A nanobody against the putative integrase/recombinase y4qK

The nanobody covered a helical face of y4qK, a putative integrase/recombinase from Alphaproteobacteria, where arginines lay among nonpolar side chains beside an N-terminal loop. All structures and binding effects described here were predicted, not measured.

Target sequence: MPTPIPSTPISPLRQRMIEDMNMRRFSQDTQRDYIRDVGRFATFLGRSPDTATAEDIRQFQVDQQESGVPVPTMNSIVSALRFLFTHTLDRPDLARRLVHIPFRQALHLEAF

Starting binder: EVQLVESGGGLVQAGGSLRLSCVASGISIEGRPLAWYRQPPGNERDWVATIDDLRTKYADSVKGRFTVSRDNAKNTLYLQMNSLEPEDTATYYCWDGWDQIWGQGTLVTVSS

The two are predicted to dock like this:
């Protein structure tokens, strides 16, 4: 008998991240935002997020800054990626590489 | 189950235009980071363009000629290709980086 045509389920990595967020009782809105933000990173990489390196993270944030992504959006993405790296991938070393822009500096930049 | 299905490819003369479609099912494309890739005959897949809710990015080889857009009501991603050159001949794919899902592709042939 031929092998059945495989279905196209969501990735195991996304499923694990959802399970991790469920265990912490994240709201549906927060989970949707985190899933979207990891998607931005995956699309930038051209690869699965679990293949990321410290240099990839640096280049991602540089690209977002150069593209004019607003600081509140950049910081939201940092939160999502820190969650992924820390809890789903057990890579707190990568989570620490993510730069968060302090509120004081953000107000200064936005005022101009 | 998640699927991406490309269509709209065909034979076109150099200087012509085509619009490709990528219909998604099992996921909503609204705000979702998605990409277009192409694979010229006998070559590796090359990145063409990326879209998310913040911005669109293009490979240098297609800037000014190709435009990505989406229609959320139809759950469809588009690639408008203008001023086509023979070097644009390739199978075109849409891609979801989070779930690592490729469409089956649509062939574009640009004749001299």
């Amino acid at each position: 008998m031929p092998t059945p045509i495989p279905s196209t389920p969501i990735s195991p990595l996304r499923q694990r991240m959802i399970e991790d967020m469920n265990m912490r009782r994240f709201s549906q809105d927060t989970q949707r935002d985190y899933i979207r933000d990891v998607g931005r990173f995956a699309t930038f990489l051209g690869r699965s997020p679990d293949t990321a390196t410290a240099e990839d993270i640096r280049q991602f944030q540089v690209d977002q800054q150069e593209s004019g992504v607003p600081v509140p959006t950049m910081n939201s993405i940092v939160s999502a990626l820190r969650f992924l790296f820390t809890h789903t991938l057990d890579r707190p070393d990568l989570a620490r590489r993510l730069v968060h822009i302090p509120f004081r500096q953000a107000l200064h930049l936005e005022a101009f | 189950e998640v699927q991406l299905v490309e269509s709209g490819g065909g034979l076109v003369q150099a200087g012509g235009s085509l619009r490709l479609s990528c219909v998604a099912s099992g996921i909503s494309i609204e705000g979702r980071p998605l990409a277009w890739y192409r694979q010229p005959p006998g070559n590796e897949r090359d990145w063409v363009a990326t879209i998310d809710d913040l911005r669109t990015k293009y490979a240098d080889s297609v800037k000014g000629r190709f435009t990505v857009s989406r229609d959320n009501a139809k759950n469809t991603l588009y690639l408008q290709m203008n001023s086509l050159e023979p070097e644009d001949t390739a199978t075109y794919y849409c891609w979801d980086g989070w779930d690592q899902i490729w469409g089956q592709g649509t062939l574009v042939t640009v004749s001299s």

Numbering ran sequentially along each chain, without an antibody scheme. Each candidate carried swaps in the binder and was compared with the running best, initially the starting design.

The first candidate changed Ile27 to Lys, Arg55 to His, Trp95 to Glu and Asp99 to Arg. Ile27 had no steady contact, Arg55 and Asp99 formed salt bridges with target Asp63 and Arg14, and Trp95 lay against target Thr43 and Gly46. Predicted affinity decreased sharply. No reliable pose emerged, perhaps because both charge pairs were disrupted.

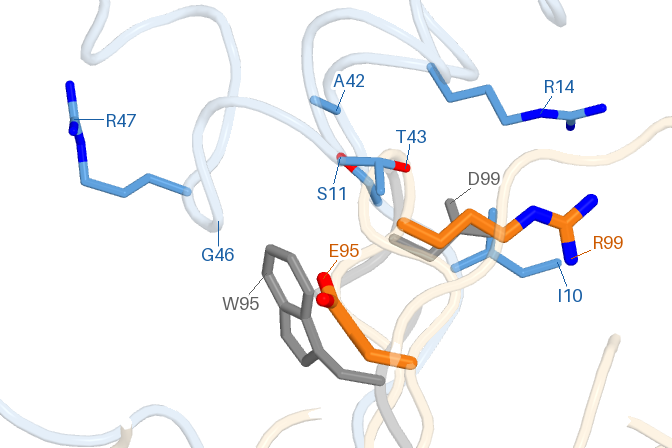
Asp99 to Arg and Trp95 to Glu near target Arg14 and Thr43, with old side chains gray, new ones orange and target residues blue. Here and below, any dashes link polar atoms that lie close in one sampled model; the text counts only contacts that most of the models share.

Two swaps followed, Gly31 to Asp in CDR1 and Thr50 to Tyr in CDR2. Gly31 grazed target Arg36, and Thr50 rested on target Thr43. Computed binding went up, making this the running best. The new residues kept those partners, while binder Pro33 and Gly97 gained backbone hydrogen bonds to Thr43 and contacts with target Thr8 were lost. Better seating on the helix may explain the gain, though neither swap was isolated.

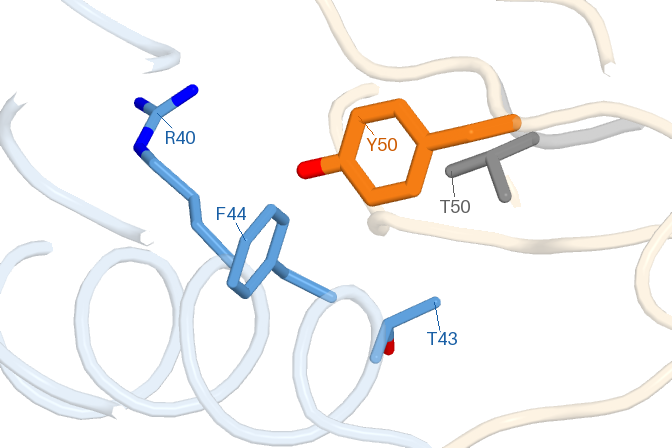
Thr50 to Tyr beside target Arg40, Thr43 and Phe44.

Ala35, in slight contact with target Thr43, was changed to Leu. The swap was predicted to be damaging. Leucine packed against Thr43, but binder Pro33 lost its hydrogen bond there, suggesting that the bulk displaced the loop.

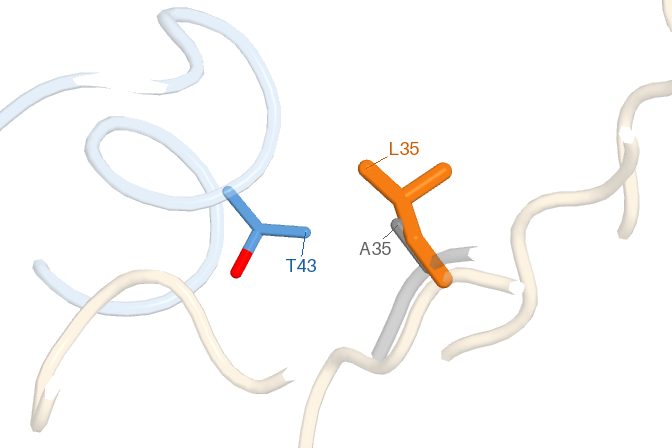
Ala35 to Leu beside target Thr43.

Asp53 to Glu lengthened a CDR2 side chain that formed salt bridges with target Arg36 and Arg40. Predicted affinity decreased. Glutamate only brushed the arginines, so the same charge was apparently poorly placed by an extra methylene.

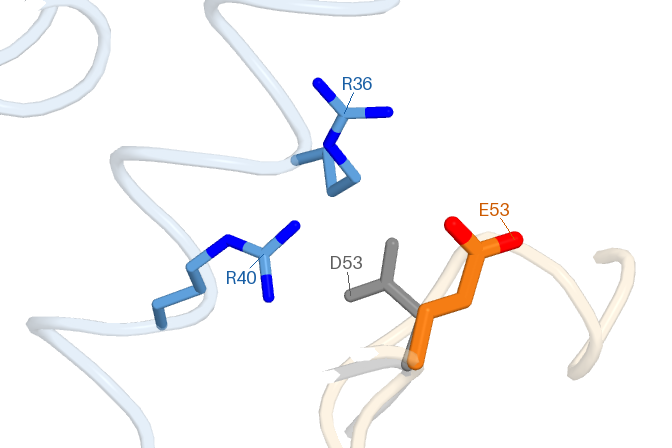
Asp53 to Glu with target Arg36 and Arg40.

Another candidate combined Leu34 to Tyr, Asp53 to Val, Leu54 to Gln and Asp96 to Leu. Leu34 and Asp96 skimmed target Thr43, Asp53 paired with the two arginines, and Leu54 contacted target Arg40, Val69 and Thr73. Computed binding fell steeply. The complex had no dependable pose; losing both charge and nonpolar packing in CDR2 may have contributed.

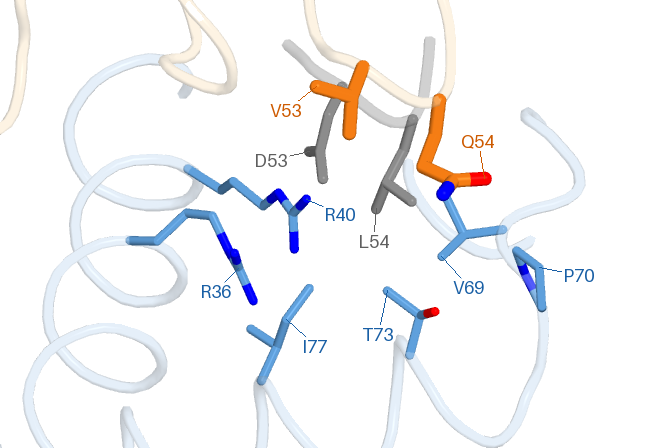
Leu54 to Gln and Asp53 to Val near target Arg36, Arg40, Val69 and Thr73.

Pro33 to Ile replaced a CDR1 ring that sat on target Gly39, Arg40 and Thr43. This was predicted to be severely damaging. Isoleucine kept those contacts, although binder Gly97 lost its hydrogen bond to Thr43. The contacts hardly explained so large a loss; proline's rigidity may have shaped the loop.

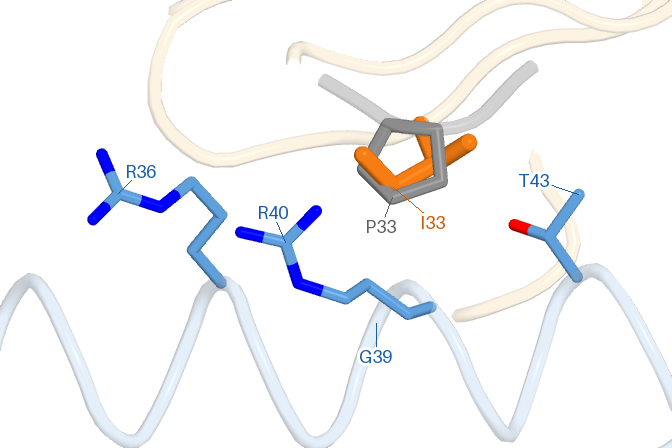
Pro33 to Ile against target Gly39, Arg40 and Thr43.

Pro33 to Met, at the same site, came with Ile101 to Glu, at a position lacking a steady partner. Computed binding went down. Methionine missed target Gly39 and glutamate found no partner, a result consistent with a need for proline but not isolating it.

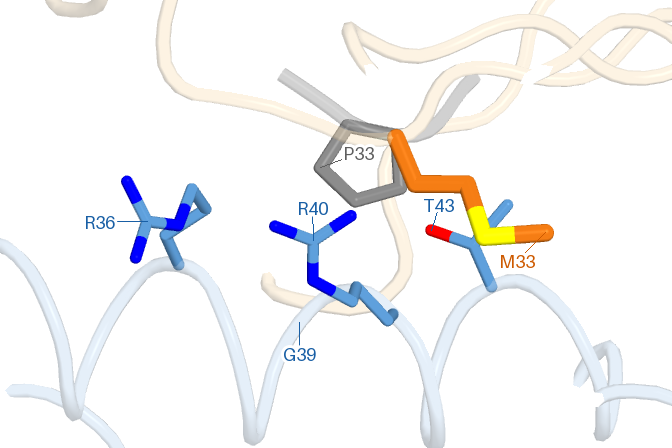
Pro33 to Met near target Gly39, Arg40 and Thr43.

Next came Tyr50 to Thr, Asp52 to Ser, Leu54 to Gly and Trp98 to Phe. Tyr50 touched target Thr43, Asp52 and Leu54 engaged target Arg40, and Trp98 in CDR3 nestled among target Leu13, Arg14, Met17, Ile35, Val38 and Gly39. Predicted affinity dropped greatly. Phe98 lay against target Ile35 and Arg36, while the three smaller CDR2 residues made little or no contact, probably loosening that loop's hold.

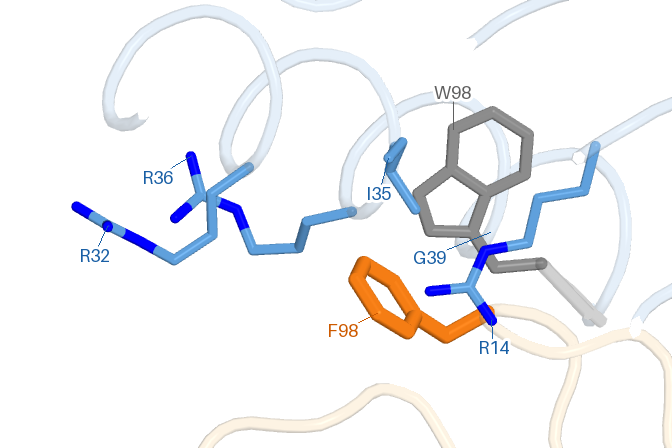
Trp98 to Phe near target Arg14, Ile35 and Arg36, with the old binder laid onto the new pose.

Trp95 to Asn removed a CDR3 ring from target Thr43 and Gly46. Computed binding went down. Asparagine scarcely reached Thr43, and binder Trp98 lost its hydrogen bond to the backbone of target Ile35. The broad ring had probably both covered the helix and steadied its own loop.

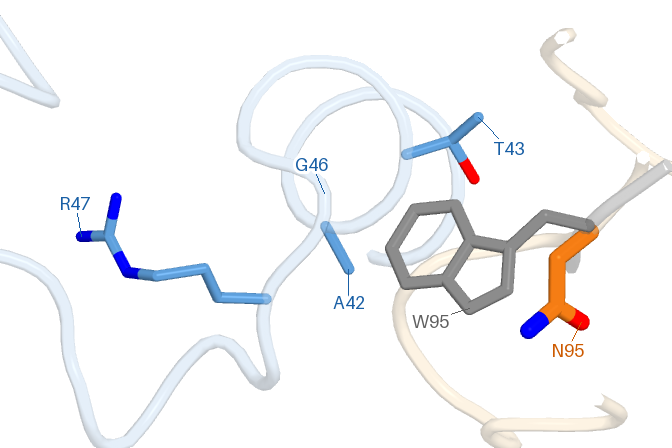
Trp95 to Asn near target Thr43 and Gly46.

Trp98 to Phe was then tried alone, altering the ring that reached target Leu13 and Met17 and hydrogen-bonded to target Ile35. It was predicted to be advantageous and entered the running best. Phenylalanine touched only target Arg14, Ile35 and Val38, but binder Pro33 gained contact with target Arg36, and binder Tyr37 with target Phe44 and Gly46. The smaller ring may have let neighboring parts settle closer.

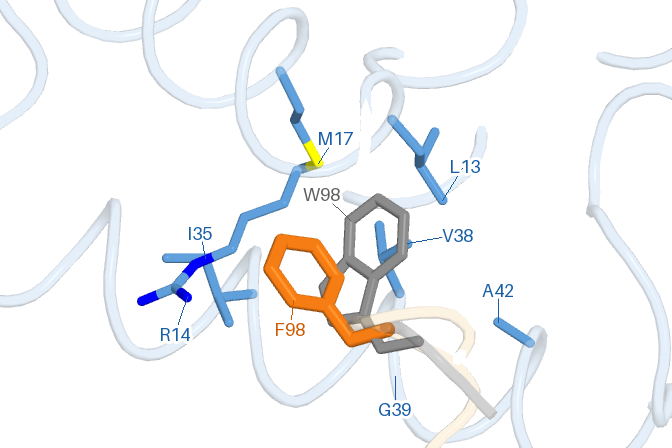
Trp98 to Phe among target Arg14, Ile35 and Val38.

Asp52 to Pro and Leu54 to Thr altered a salt bridge to target Arg40 and packing on target Arg40 and Val69, respectively. Predicted affinity decreased markedly. Proline touched Arg40 without balancing its charge, and threonine had no steady contact. Binder Arg55 left target Asp63 and approached Arg40, probably adding repulsion.

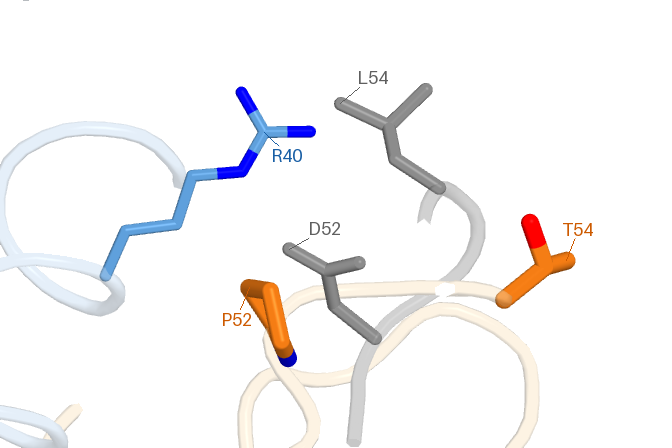
Leu54 to Thr and Asp52 to Pro near target Arg40, with the old binder laid onto the new pose.

A further candidate carried Pro33 to Ala, Ala35 to Phe, Asp52 to Glu and Gly97 to Phe. Pro33 and Gly97 hydrogen-bonded to target Thr43, Ala35 grazed it, and Asp52 paired with target Arg40. The set was predicted to be highly damaging. No credible pose was found, possibly because two added rings crowded the helix.

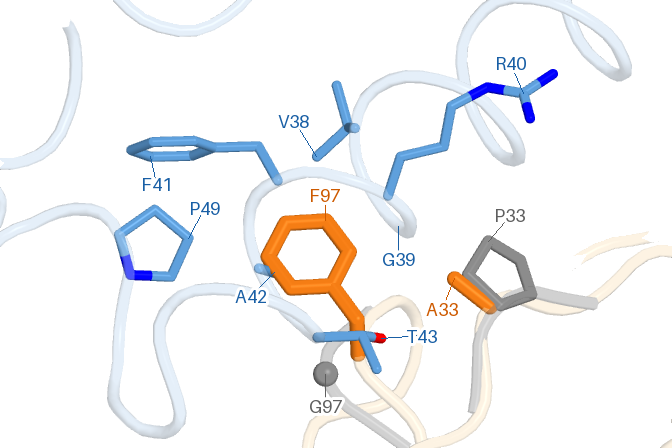
Gly97 to Phe and Pro33 to Ala near target Gly39 and Thr43, with the variant laid onto the earlier design's pose.

Ser28 to Thr, Arg32 to Glu, Phe98 to Trp and Asp99 to Asn were made together. Binder Ser28 and Arg32 lacked steady contacts, Phe98 sat on target Arg14, Ile35 and Val38, and Asp99 paired with Arg14. Predicted affinity increased, and all four entered the running best. Glu32 took over the Arg14 salt bridge, Asn99 packed on target Ile10 and Arg14, and both Asn99 and Trp98 hydrogen-bonded to target Ser11. Trp98 regained its wider contacts, while Thr28 made none. Moving the negative charge to CDR1 may have freed CDR3 to fit the target's N-terminal loop, although no swap could be credited alone.

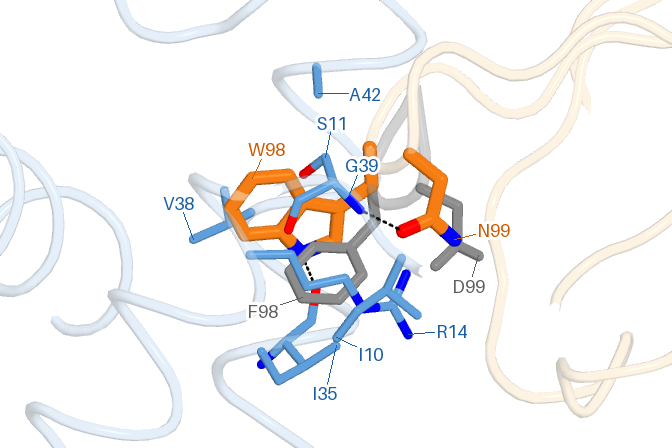
Phe98 to Trp and Asp99 to Asn near target Ile10, Ser11, Arg14 and Ile35.

Asn99 to Val removed the amide that lay against target Ile10 and Arg14 and bonded to the backbone of target Ser11. Computed binding went down sharply. Valine made only glancing contacts, probably because its branched, nonpolar side chain could not replace that hydrogen bond.

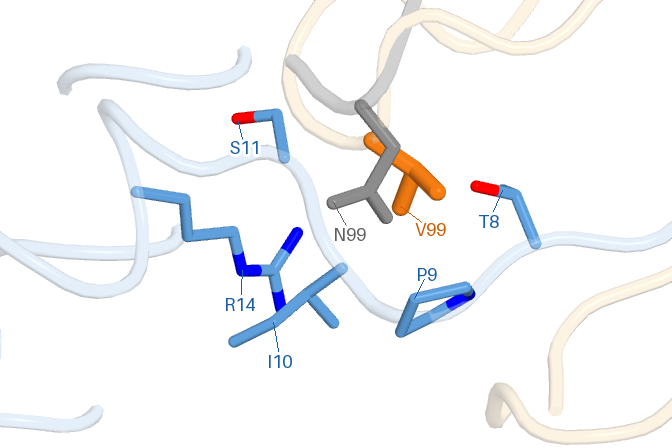
Asn99 to Val near target Ile10, Ser11 and Arg14.

Glu30 to Phe, Pro33 to Ser, Tyr50 to Glu and Asn99 to Gln formed another candidate. Glu30 had no steady partner, Pro33 lay on target Gly39 and Arg40, Tyr50 on target Thr43, and Asn99 bonded to target Ser11. Predicted affinity decreased. Phe30 brushed target Arg32 and Glu50 kept Thr43, but Ser33 lost the proline's packing and Gln99 lost the Ser11 bond, either of which could have mattered.

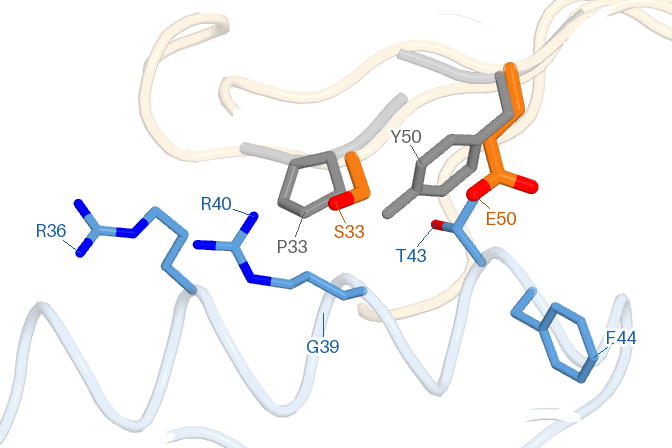
Pro33 to Ser and Tyr50 to Glu near target Gly39, Arg40 and Thr43.

Pro33 to Ala, Tyr50 to Thr and Asn99 to Asp revisited three of those sites, joined by Gly97 to Val, whose backbone bonded to target Thr43. Computed binding fell substantially. Thr50 still touched Thr43 and Asp99 paired with target Arg14, but Ala33 lost target Gly39 and Arg40. Val97 exchanged its hydrogen bond for packing on target Ala42, Thr43 and Gly46, and may have pushed CDR3 out of place.

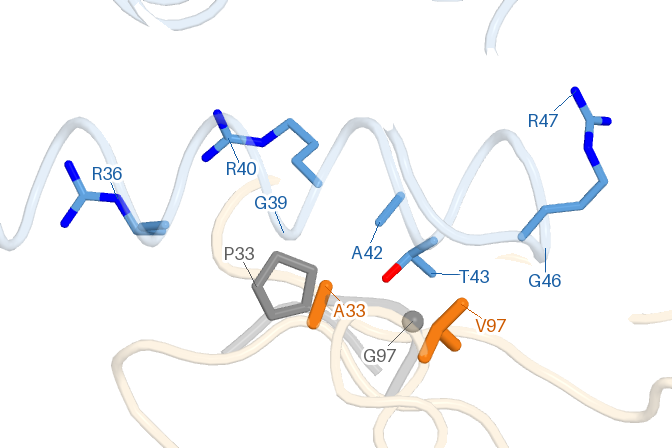
Pro33 to Ala and Gly97 to Val near target Gly39, Ala42, Thr43 and Gly46.

The best design overall retained Ser28 to Thr, Gly31 to Asp, Arg32 to Glu, Thr50 to Tyr and Asp99 to Asn. Its predicted affinity was far higher than at the start, and its interface was confidently modelled.

Final binder: EVQLVESGGGLVQAGGSLRLSCVASGITIEDEPLAWYRQPPGNERDWVAYIDDLRTKYADSVKGRFTVSRDNAKNTLYLQMNSLEPEDTATYYCWDGWNQIWGQGTLVTVSS

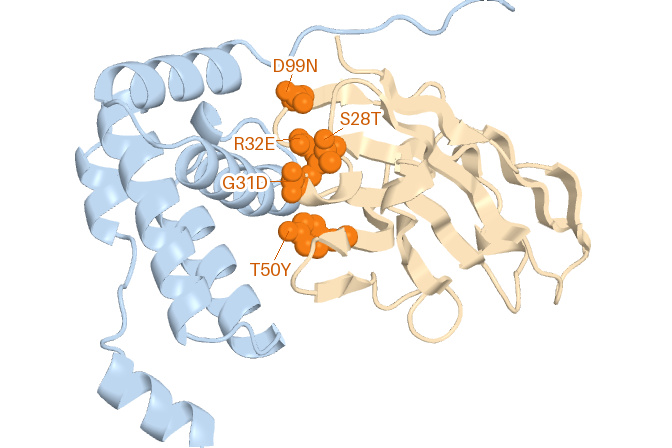
The final complex, with the target pale blue, the binder pale orange and side chains differing from the start as orange spheres.

Against this target, the predictions favored acidic binder residues facing the arginines: Asp31 at target Arg32, Glu32 at Arg14, Asp52 at Arg40, and the short Asp53 at Arg36 and Arg40. Binder Arg55 and Lys57 complemented target Asp63, with nonpolar Leu54 packed nearby. Around target Thr43, the favored binder had a rigid Pro33, a small Ala35 and Gly97, and aromatic Tyr50 and Trp95. Position 98 suited an aromatic ring, Phe in one setting and Trp in the final one, and position 99 a short polar side chain able to bond to target Ser11. The predictions argued against replacing the proline, lengthening Asp53, stripping CDR2 of its charges or crowding Thr43.